# Designing a nanobody against an anti-sigma factor antagonist

An arginine stands on a helix of the target, an anti-sigma factor antagonist from a Rhodospirillaceae bacterium, its positive charge beside a hydrophobic patch.

Target sequence: MEMNLEEVGSISRFILNGKLDAKGAEQIELRFTAAVSGRTKVAIDLAAVDYISSIGIRILVVAGKTVARRGGKLVMFSASETVAKILMAAGVTDFLPLLEDWAAASQSFA

Starting nanobody: QVQLQESGGGLVQPGGSLRLSCAASGFDSSLFYMGWFRQAPGKEREFVAASLSLLDRTNYADSVKGRFTISTDNAKNTVYLQMNSLNSGDTAVYYCAALNIFNRRVYNPADYEYWGQGTQVTVSS

Predicted starting complex, target first:
């Protein structure tokens, strides 16, 4: 699991690559959590994410709560069909928006 | 090894209160719907309440809404059931159970993968 951060205007785009499972979460969690801290417009790019486990879901939900406590918003976008089904099955999409693409994600902060 | 251990059952008069506890070990309870079920003699096991603390979700059976409150202490990996305004219809063995976050059928005991041993609650004058 790899993570890259891109600042696009006022939006922080987190680009995740690989499997966000127990091992993938261990590889990025400290850096991801630290980078999310202090940001209010967070977009998680899931285009290159092959799989997400319940541990990966926890990382995203906790980050969403951290951003929300500052009055901000965390959204997800560009999930594969497999990852989208996993997120919907767990009910995460009722809590964190899952949007079609970057255009939708960036517009959600307007 | 996964373990659920209930406590706090006992004998109480009508209108009284009890607080049940369920200590979980061997798994992170915040990633599960933590549920309470009850079974009276001669009846099927019925849903009482469930909580998924990760997503701040709670569900109650209609018969207990307003009287019972489910809560969690994630630091202790423990779920609680505060039972107020108890009546004779609440007499049962109460079971703690865990349902995977990916299964949203919280009312169905058959879907729960982990179970405690149960604690007796008896409401009598």
């Amino acid at each position: 699991m790899e993570m890259n951060l891109e600042e696009v205007g006022s939006i922080s785009r987190f680009i995740l690559n690989g499997k966000l499972d127990a091992k993938g979460a261990e590889q990025i969690e400290l850096r991801f959590t630290a980078a999310v801290s202090g940001r209010t417009k967070v977009a998680i790019d899931l285009a290159a994410v092959d799989y997400i486990s319940s541990i990966g879901i926890r990382i995203l939900v906790v980050a969403g709560k951290t951003v929300a406590r500052r009055g901000g918003k965390l959204v997800m976008f560009s999930a594969s069909e497999t990852v989208a089904k996993i997120l919907m099955a767990a009910g995460v999409t009722d809590f964190l928006p899952l949007l079609e693409d970057w255009a939708a994600a960036s517009q959600s902060f307007a | 090894q996964v373990q659920l251990q209930e406590s706090g059952g006992g004998l109480v008069q009508p209108g009284g209160s009890l607080r049940l506890s369920c200590a979980a070990s061997g798994f992170d309870s915040s990633l599960f719907y933590m549920g309470w079920f009850r079974q009276a003699p001669g009846k099927e096991r019925e849903f009482v309440a469930a909580s998924l603390s990760l997503l701040d979700r709670t569900n109650y059976a209609d018969s207990v809404k307003g009287r019972f409150t489910i809560s969690t202490d994630n630091a202790k990996n423990t779920v609680y059931l505060q039972m107020n305004s108890l009546n004779s219809g609440d007499t049962a063995v109460y079971y703690c159970a865990a349902l995977n976050i990916f299964n949203r059928r919280v009312y169905n005991p058959a879907d729960y993968e982990y179970w405690g041993q149960g604690t007796q609650v008896t409401v009598s004058s």

Every structure and outcome here is a computed prediction about the interface, not a measurement. Numbering is sequential along each chain, and that arginine is Arg58. Edits are always to the binder, and each mutant is compared with the baseline, the best design so far.

## S53F/I101P/R104L

Problem: Ser53 grazes target Lys65, Ile101 packs against target Ala90, and Arg104 pairs with target Asp94. What does S53F/I101P/R104L do?

Solution: Binding becomes far less likely, by the model, with no reliable pose. Added bulk, a constrained CDR3 backbone or the missing salt bridge could each contribute.

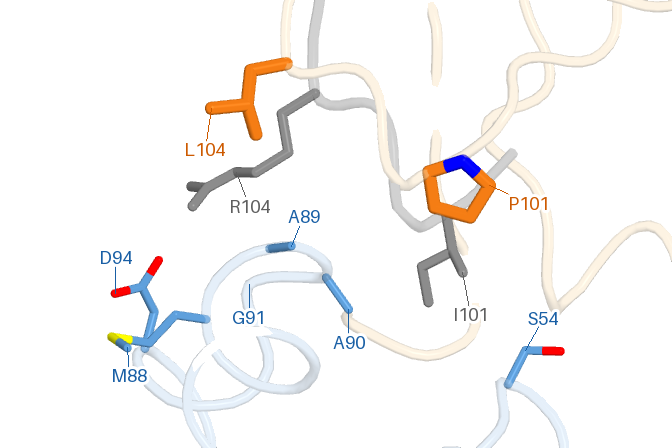
I101P/R104L overlaid on the baseline pose near target Ala90 and Asp94, with old side chains gray, new ones orange and target residues blue. The close-ups each come from a single predicted structure, whose polar contacts are dashed; the text counts only contacts that most of the models share.

## D56K/I101R

Problem: Asp56 forms a salt bridge with target Lys65, and Ile101 touches target Ala90. How does D56K/I101R fare?

Solution: The modelled interaction gets much weaker, and placement is uncertain. Lysine probably repels Lys65, while arginine brings charge to a nonpolar contact.

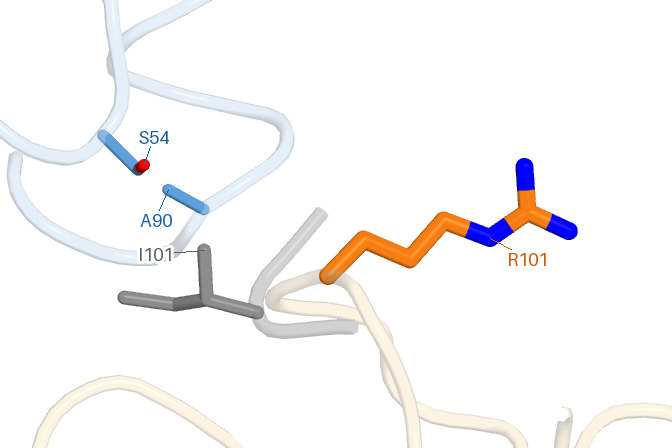
I101R overlaid on the baseline pose near target Ser54 and Ala90.

## D28E/I101M/R104Q

Problem: Asp28, Ile101 and Arg104 contact target Arg58, Ala90 and Asp94, respectively. What follows from D28E/I101M/R104Q?

Solution: The modelled interaction strengthens, and this mutant becomes the baseline. Glu28 keeps the salt bridge and also packs against Arg58, while Met101 meets target Ser54. Gln104 and binder Arg57 hydrogen-bond to the target backbone at Ala89 and Ala90, respectively. These gains may outweigh the lost Arg104 bridge.

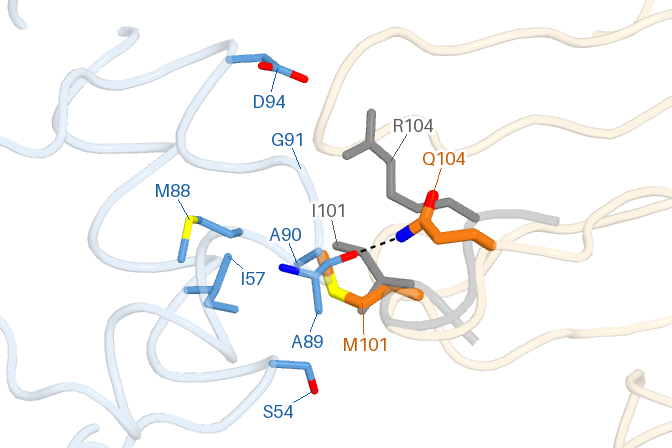
I101M/R104Q near target Ser54, Ala89, Ala90 and Asp94.

## L31D/R57D

Problem: Leu31 lies against target Ser54 and Arg58. Arg57 hydrogen-bonds to the target's Ala90 and Gly91 backbone and pairs with its Asp94. What about L31D/R57D?

Solution: By the model, this mutant is much less likely to bind and has no dependable pose. Asp31 gives up nonpolar packing, and Asp57 probably repels Asp94.

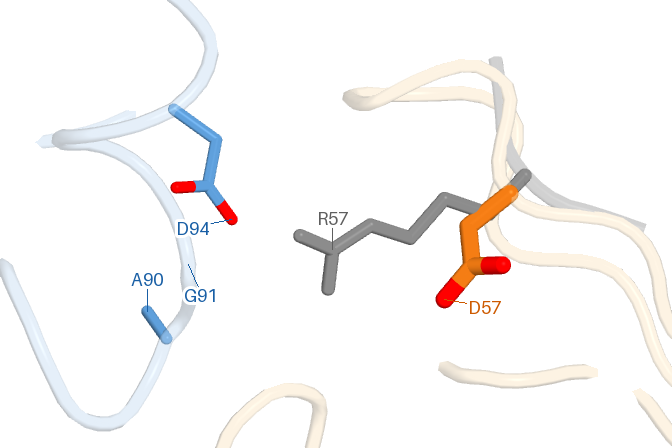
R57D overlaid on the baseline pose near target Ala90, Gly91 and Asp94.

## S30D/Y33W/V106I

Problem: Ser30, Tyr33 and Val106 make no steady target contact. Does S30D/Y33W/V106I matter?

Solution: Binding is more likely, by the model, and all three edits carry forward. Asp30 adds a second salt bridge to target Arg58, a plausible but unisolated cause. Trp33 and Ile106 stay off the interface, and binder Arg57 loses its bond to target Ala90.

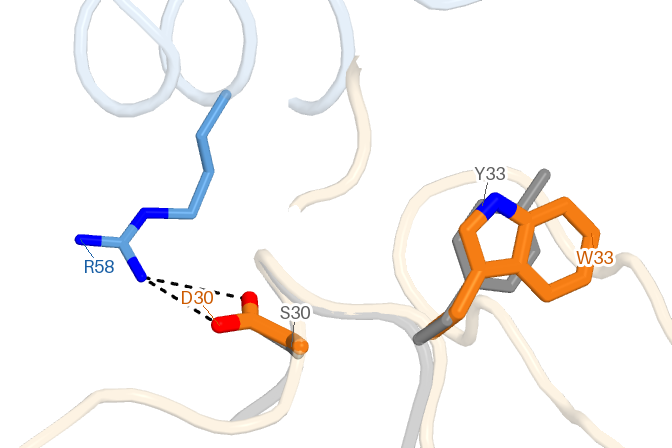
S30D/Y33W with target Arg58.

## E28Y/D30Q/D56Y

Problem: Glu28 and Asp30 pair with target Arg58, and Asp56 with target Lys65. What happens with E28Y/D30Q/D56Y?

Solution: The modelled interaction weakens sharply, leaving no trustworthy pose. Neutral side chains can hydrogen-bond, but probably cannot replace three salt bridges.

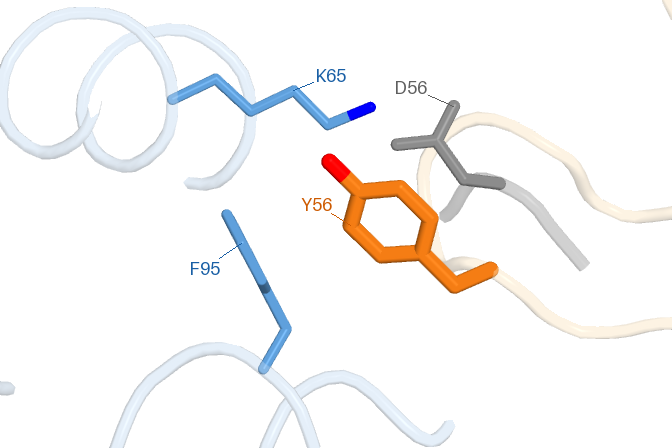
D56Y near target Lys65 and Phe95.

## D30G/S53G

Problem: Asp30 bridges to target Arg58, while Ser53 only brushes target Lys65. How does D30G/S53G compare?

Solution: The model makes this mutant less likely to bind. Gly30 loses contact, and Gly53 still brushes Lys65. Binder Glu28 gains packing against Arg58, but binder Leu55 leaves target Phe95. The missing bridge is a likely cause, though glycines may also loosen the loops.

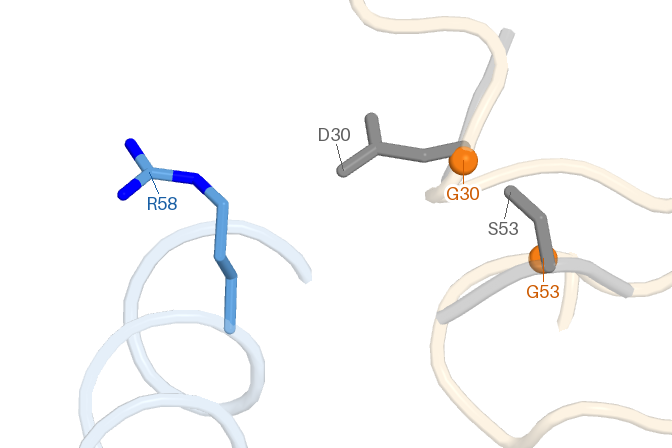
D30G/S53G with target Arg58.

## D30G/L31I/F102L

Problem: Asp30 pairs with target Arg58, and Leu31 touches target Ser54, Ile55 and Arg58. Phe102 nestles among target Ser54, Ile57, Ile86 and Ala90. What does D30G/L31I/F102L bring?

Solution: The modelled interaction is far weaker. Gly30 makes a backbone hydrogen bond to Arg58, Ile31 meets target Ile57 and Arg58, and Leu102 packs only against target Ser53. Despite new contacts elsewhere, binder Glu28 and Asp56 lose their salt bridges. Leucine may fill the ring's space poorly, letting the interface shift.

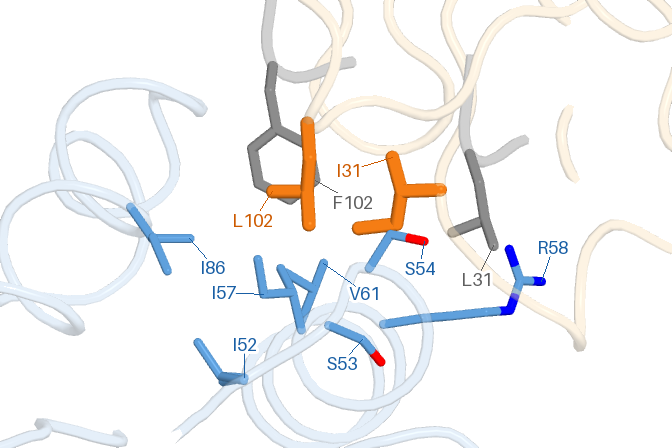
L31I/F102L near target Ser53, Ile57, Arg58 and Ile86.

## L55D/F102V

Problem: Leu55 rests on target Val61 and Phe95, and Phe102 on the patch around target Ile57 and Ile86. What comes of L55D/F102V?

Solution: The chance of binding falls steeply, by the model, and no convincing pose emerges. Aspartate would put charge against hydrophobic residues, and valine probably lacks the ring's reach.

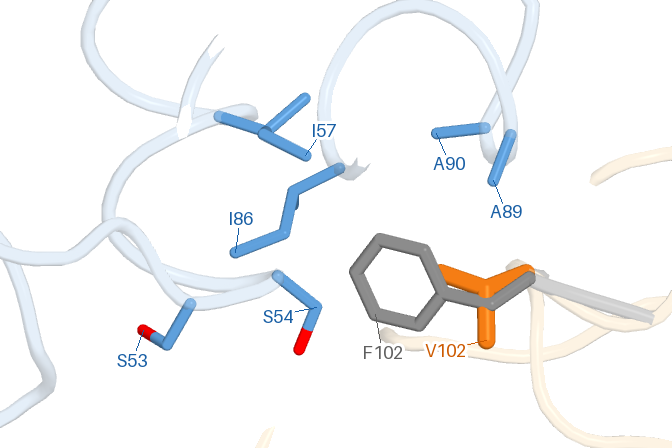
F102V overlaid on the baseline pose near target Ile57, Ile86 and Ala90.

## E28M/L54A/F102I

Problem: Glu28 pairs with target Arg58, and Phe102 covers the hydrophobic patch. Leu54 packs against target Arg58 and Val61, its backbone bonding to target Lys65. How does E28M/L54A/F102I do?

Solution: A much weaker modelled interaction results, without a settled pose. Losing a charge while shrinking two packing residues probably removes too much contact.

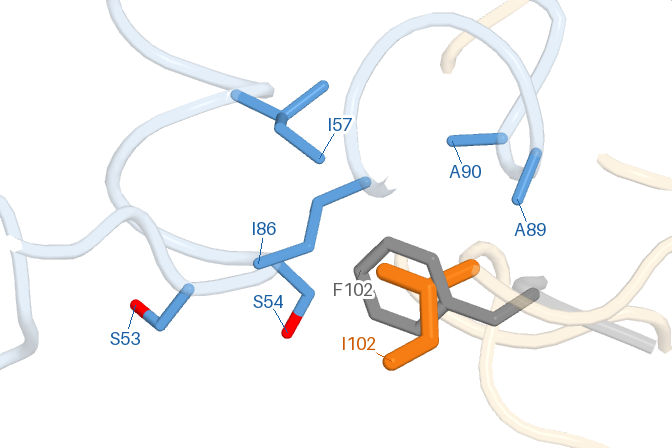
F102I near target Ile57, Ile86 and Ala90.

## L54P/L55M/R57G

Problem: In CDR2, Leu54 contacts target Arg58, Val61 and Lys65; Leu55, target Val61 and Phe95; and Arg57, target Gly91 and Asp94. What does L54P/L55M/R57G change?

Solution: This mutant is far less likely to bind, by the model, which cannot place it reliably. Proline may distort the loop, and glycine cannot form a salt bridge. Methionine's own effect is unknown.

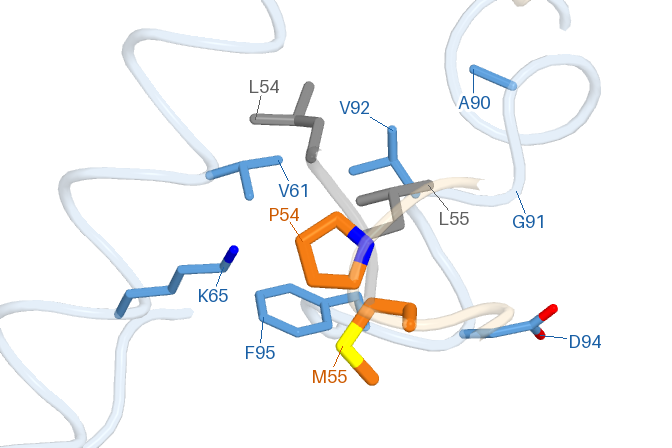
L54P/L55M overlaid on the baseline pose near target Val61, Lys65 and Phe95.

## E28V/L54P/L55I

Problem: Glu28 bridges to target Arg58, while Leu54 and Leu55 share target Val61. Where does E28V/L54P/L55I lead?

Solution: The modelled interaction weakens greatly, and the pose is unresolved. Valine removes a charge and proline may bend CDR2, so isoleucine cannot be judged separately.

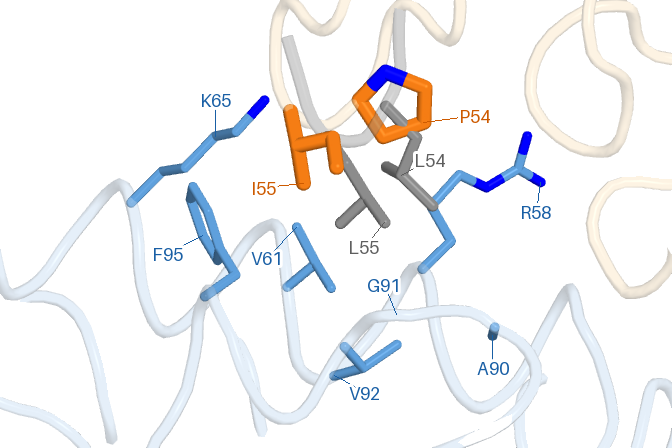
L54P/L55I overlaid on the baseline pose near target Arg58, Val61 and Phe95.

## S29V/N100T

Problem: Neither Ser29 nor Asn100 steadily touches the target. What is the effect of S29V/N100T?

Solution: The modelled interaction gets stronger, giving a new baseline. Neither new residue makes steady contact, but binder Met101 gains packing against target Ala90. Loop shape may be involved; the contacts do not fully explain it.

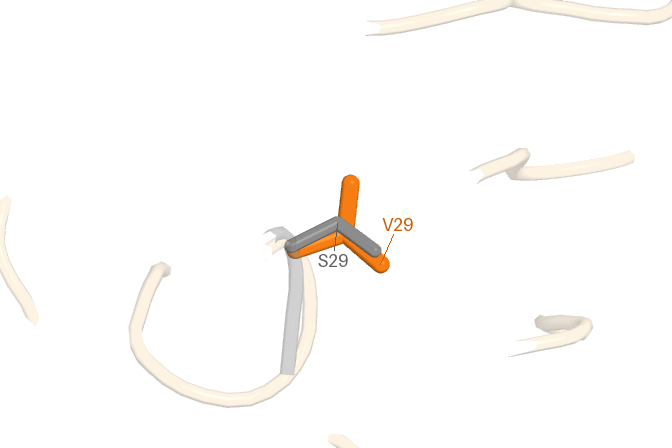
S29V, with no target residue close enough to draw.

## D30G/Q104N/N108D

Problem: Asp30 pairs with target Arg58, Gln104 bonds to the target's Ala89 backbone, and Asn108 has no steady partner. How does D30G/Q104N/N108D fare?

Solution: Binding is less likely, by the model. None of the new residues holds a contact, and binder Leu55 leaves target Val92. Glycine forfeits the bridge, and asparagine may be too short to reach Ala89.

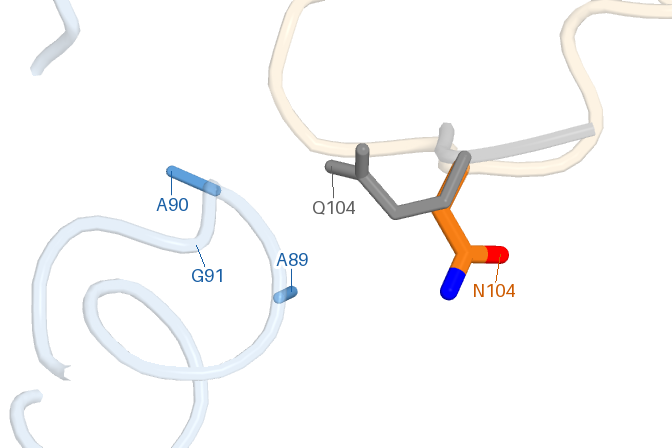
Q104N near target Ala89, Ala90 and Gly91.

## L31P/L55F/F102D

Problem: Leu31 touches target Ser54 and Arg58; Leu55, target Val61, Val92 and Phe95; and Phe102, the patch around target Ile86. What happens with L31P/L55F/F102D?

Solution: The modelled interaction becomes much weaker, with no credible pose. Burying aspartate in the patch is probably costly, proline may strain CDR1, and Phe55 may crowd its neighbors.

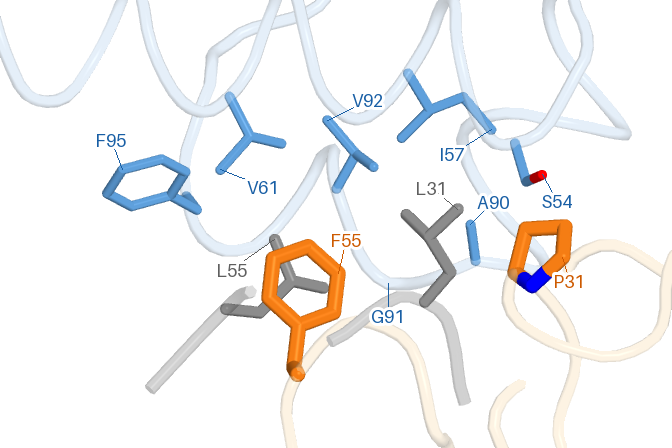
L31P/L55F overlaid on the baseline pose near target Ser54, Val61 and Phe95.

## D30R/L31R/L55G

Problem: Asp30 and Leu31 both contact target Arg58, and Leu55 sits against target Val61, Val92 and Phe95. What does D30R/L31R/L55G do?

Solution: By the model, binding is far less likely. The nanobody docks differently: Arg30 pairs with target Glu81, Arg31 grazes it, and Gly55 skims target Lys85, Met88 and Ala89. Repulsion from Arg58 and lost leucine packing probably disfavor the original pose.

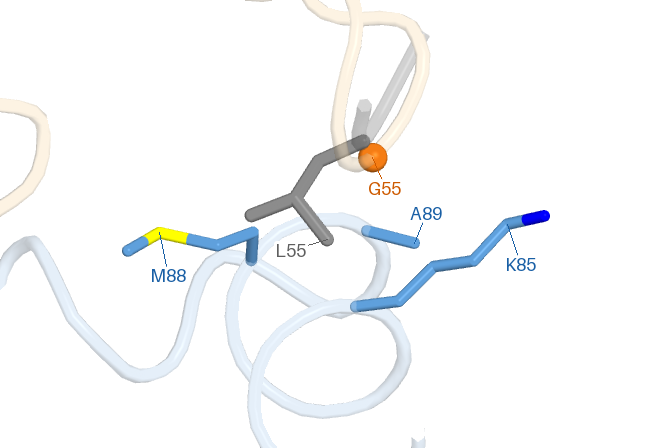
L55G near target Lys85, Met88 and Ala89, with the baseline binder overlaid on the mutant's pose.

## The resulting design

The best design combines D28E/I101M/R104Q, S30D/Y33W/V106I and S29V/N100T. Its interface is confidently predicted, and its modelled interaction is far stronger than the starting nanobody's.

Final sequence: QVQLQESGGGLVQPGGSLRLSCAASGFEVDLFWMGWFRQAPGKEREFVAASLSLLDRTNYADSVKGRFTISTDNAKNTVYLQMNSLNSGDTAVYYCAALTMFNQRIYNPADYEYWGQGTQVTVSS

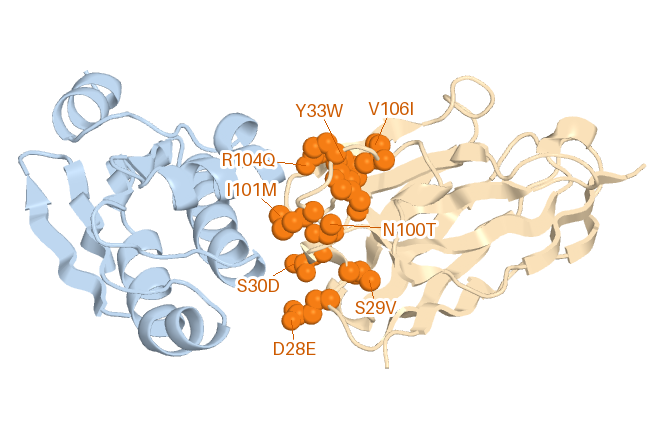
The whole final complex, target pale blue and binder pale orange, with side chains that differ from the start as orange spheres.

## What this target wants

The predictions favor acids facing the target's positive charges: binder Glu28 and Asp30 at Arg58, and Asp56 at Lys65. They favor hydrophobic packing alongside, with binder leucines at 31, 54 and 55 covering the surface from target Ser54 through Val61 to Phe95. In CDR3, they favor aromatic Phe102 against target Ile57, Ile86, Ala89 and Ala90, flanked by Met101 and by Gln104, which reaches the target's Ala89 backbone.

The predictions disfavor neutralizing or reversing those acids, shrinking Phe102, and putting charge or proline at packing positions. Because every mutant combines edits, these preferences are inferred from patterns rather than isolated changes.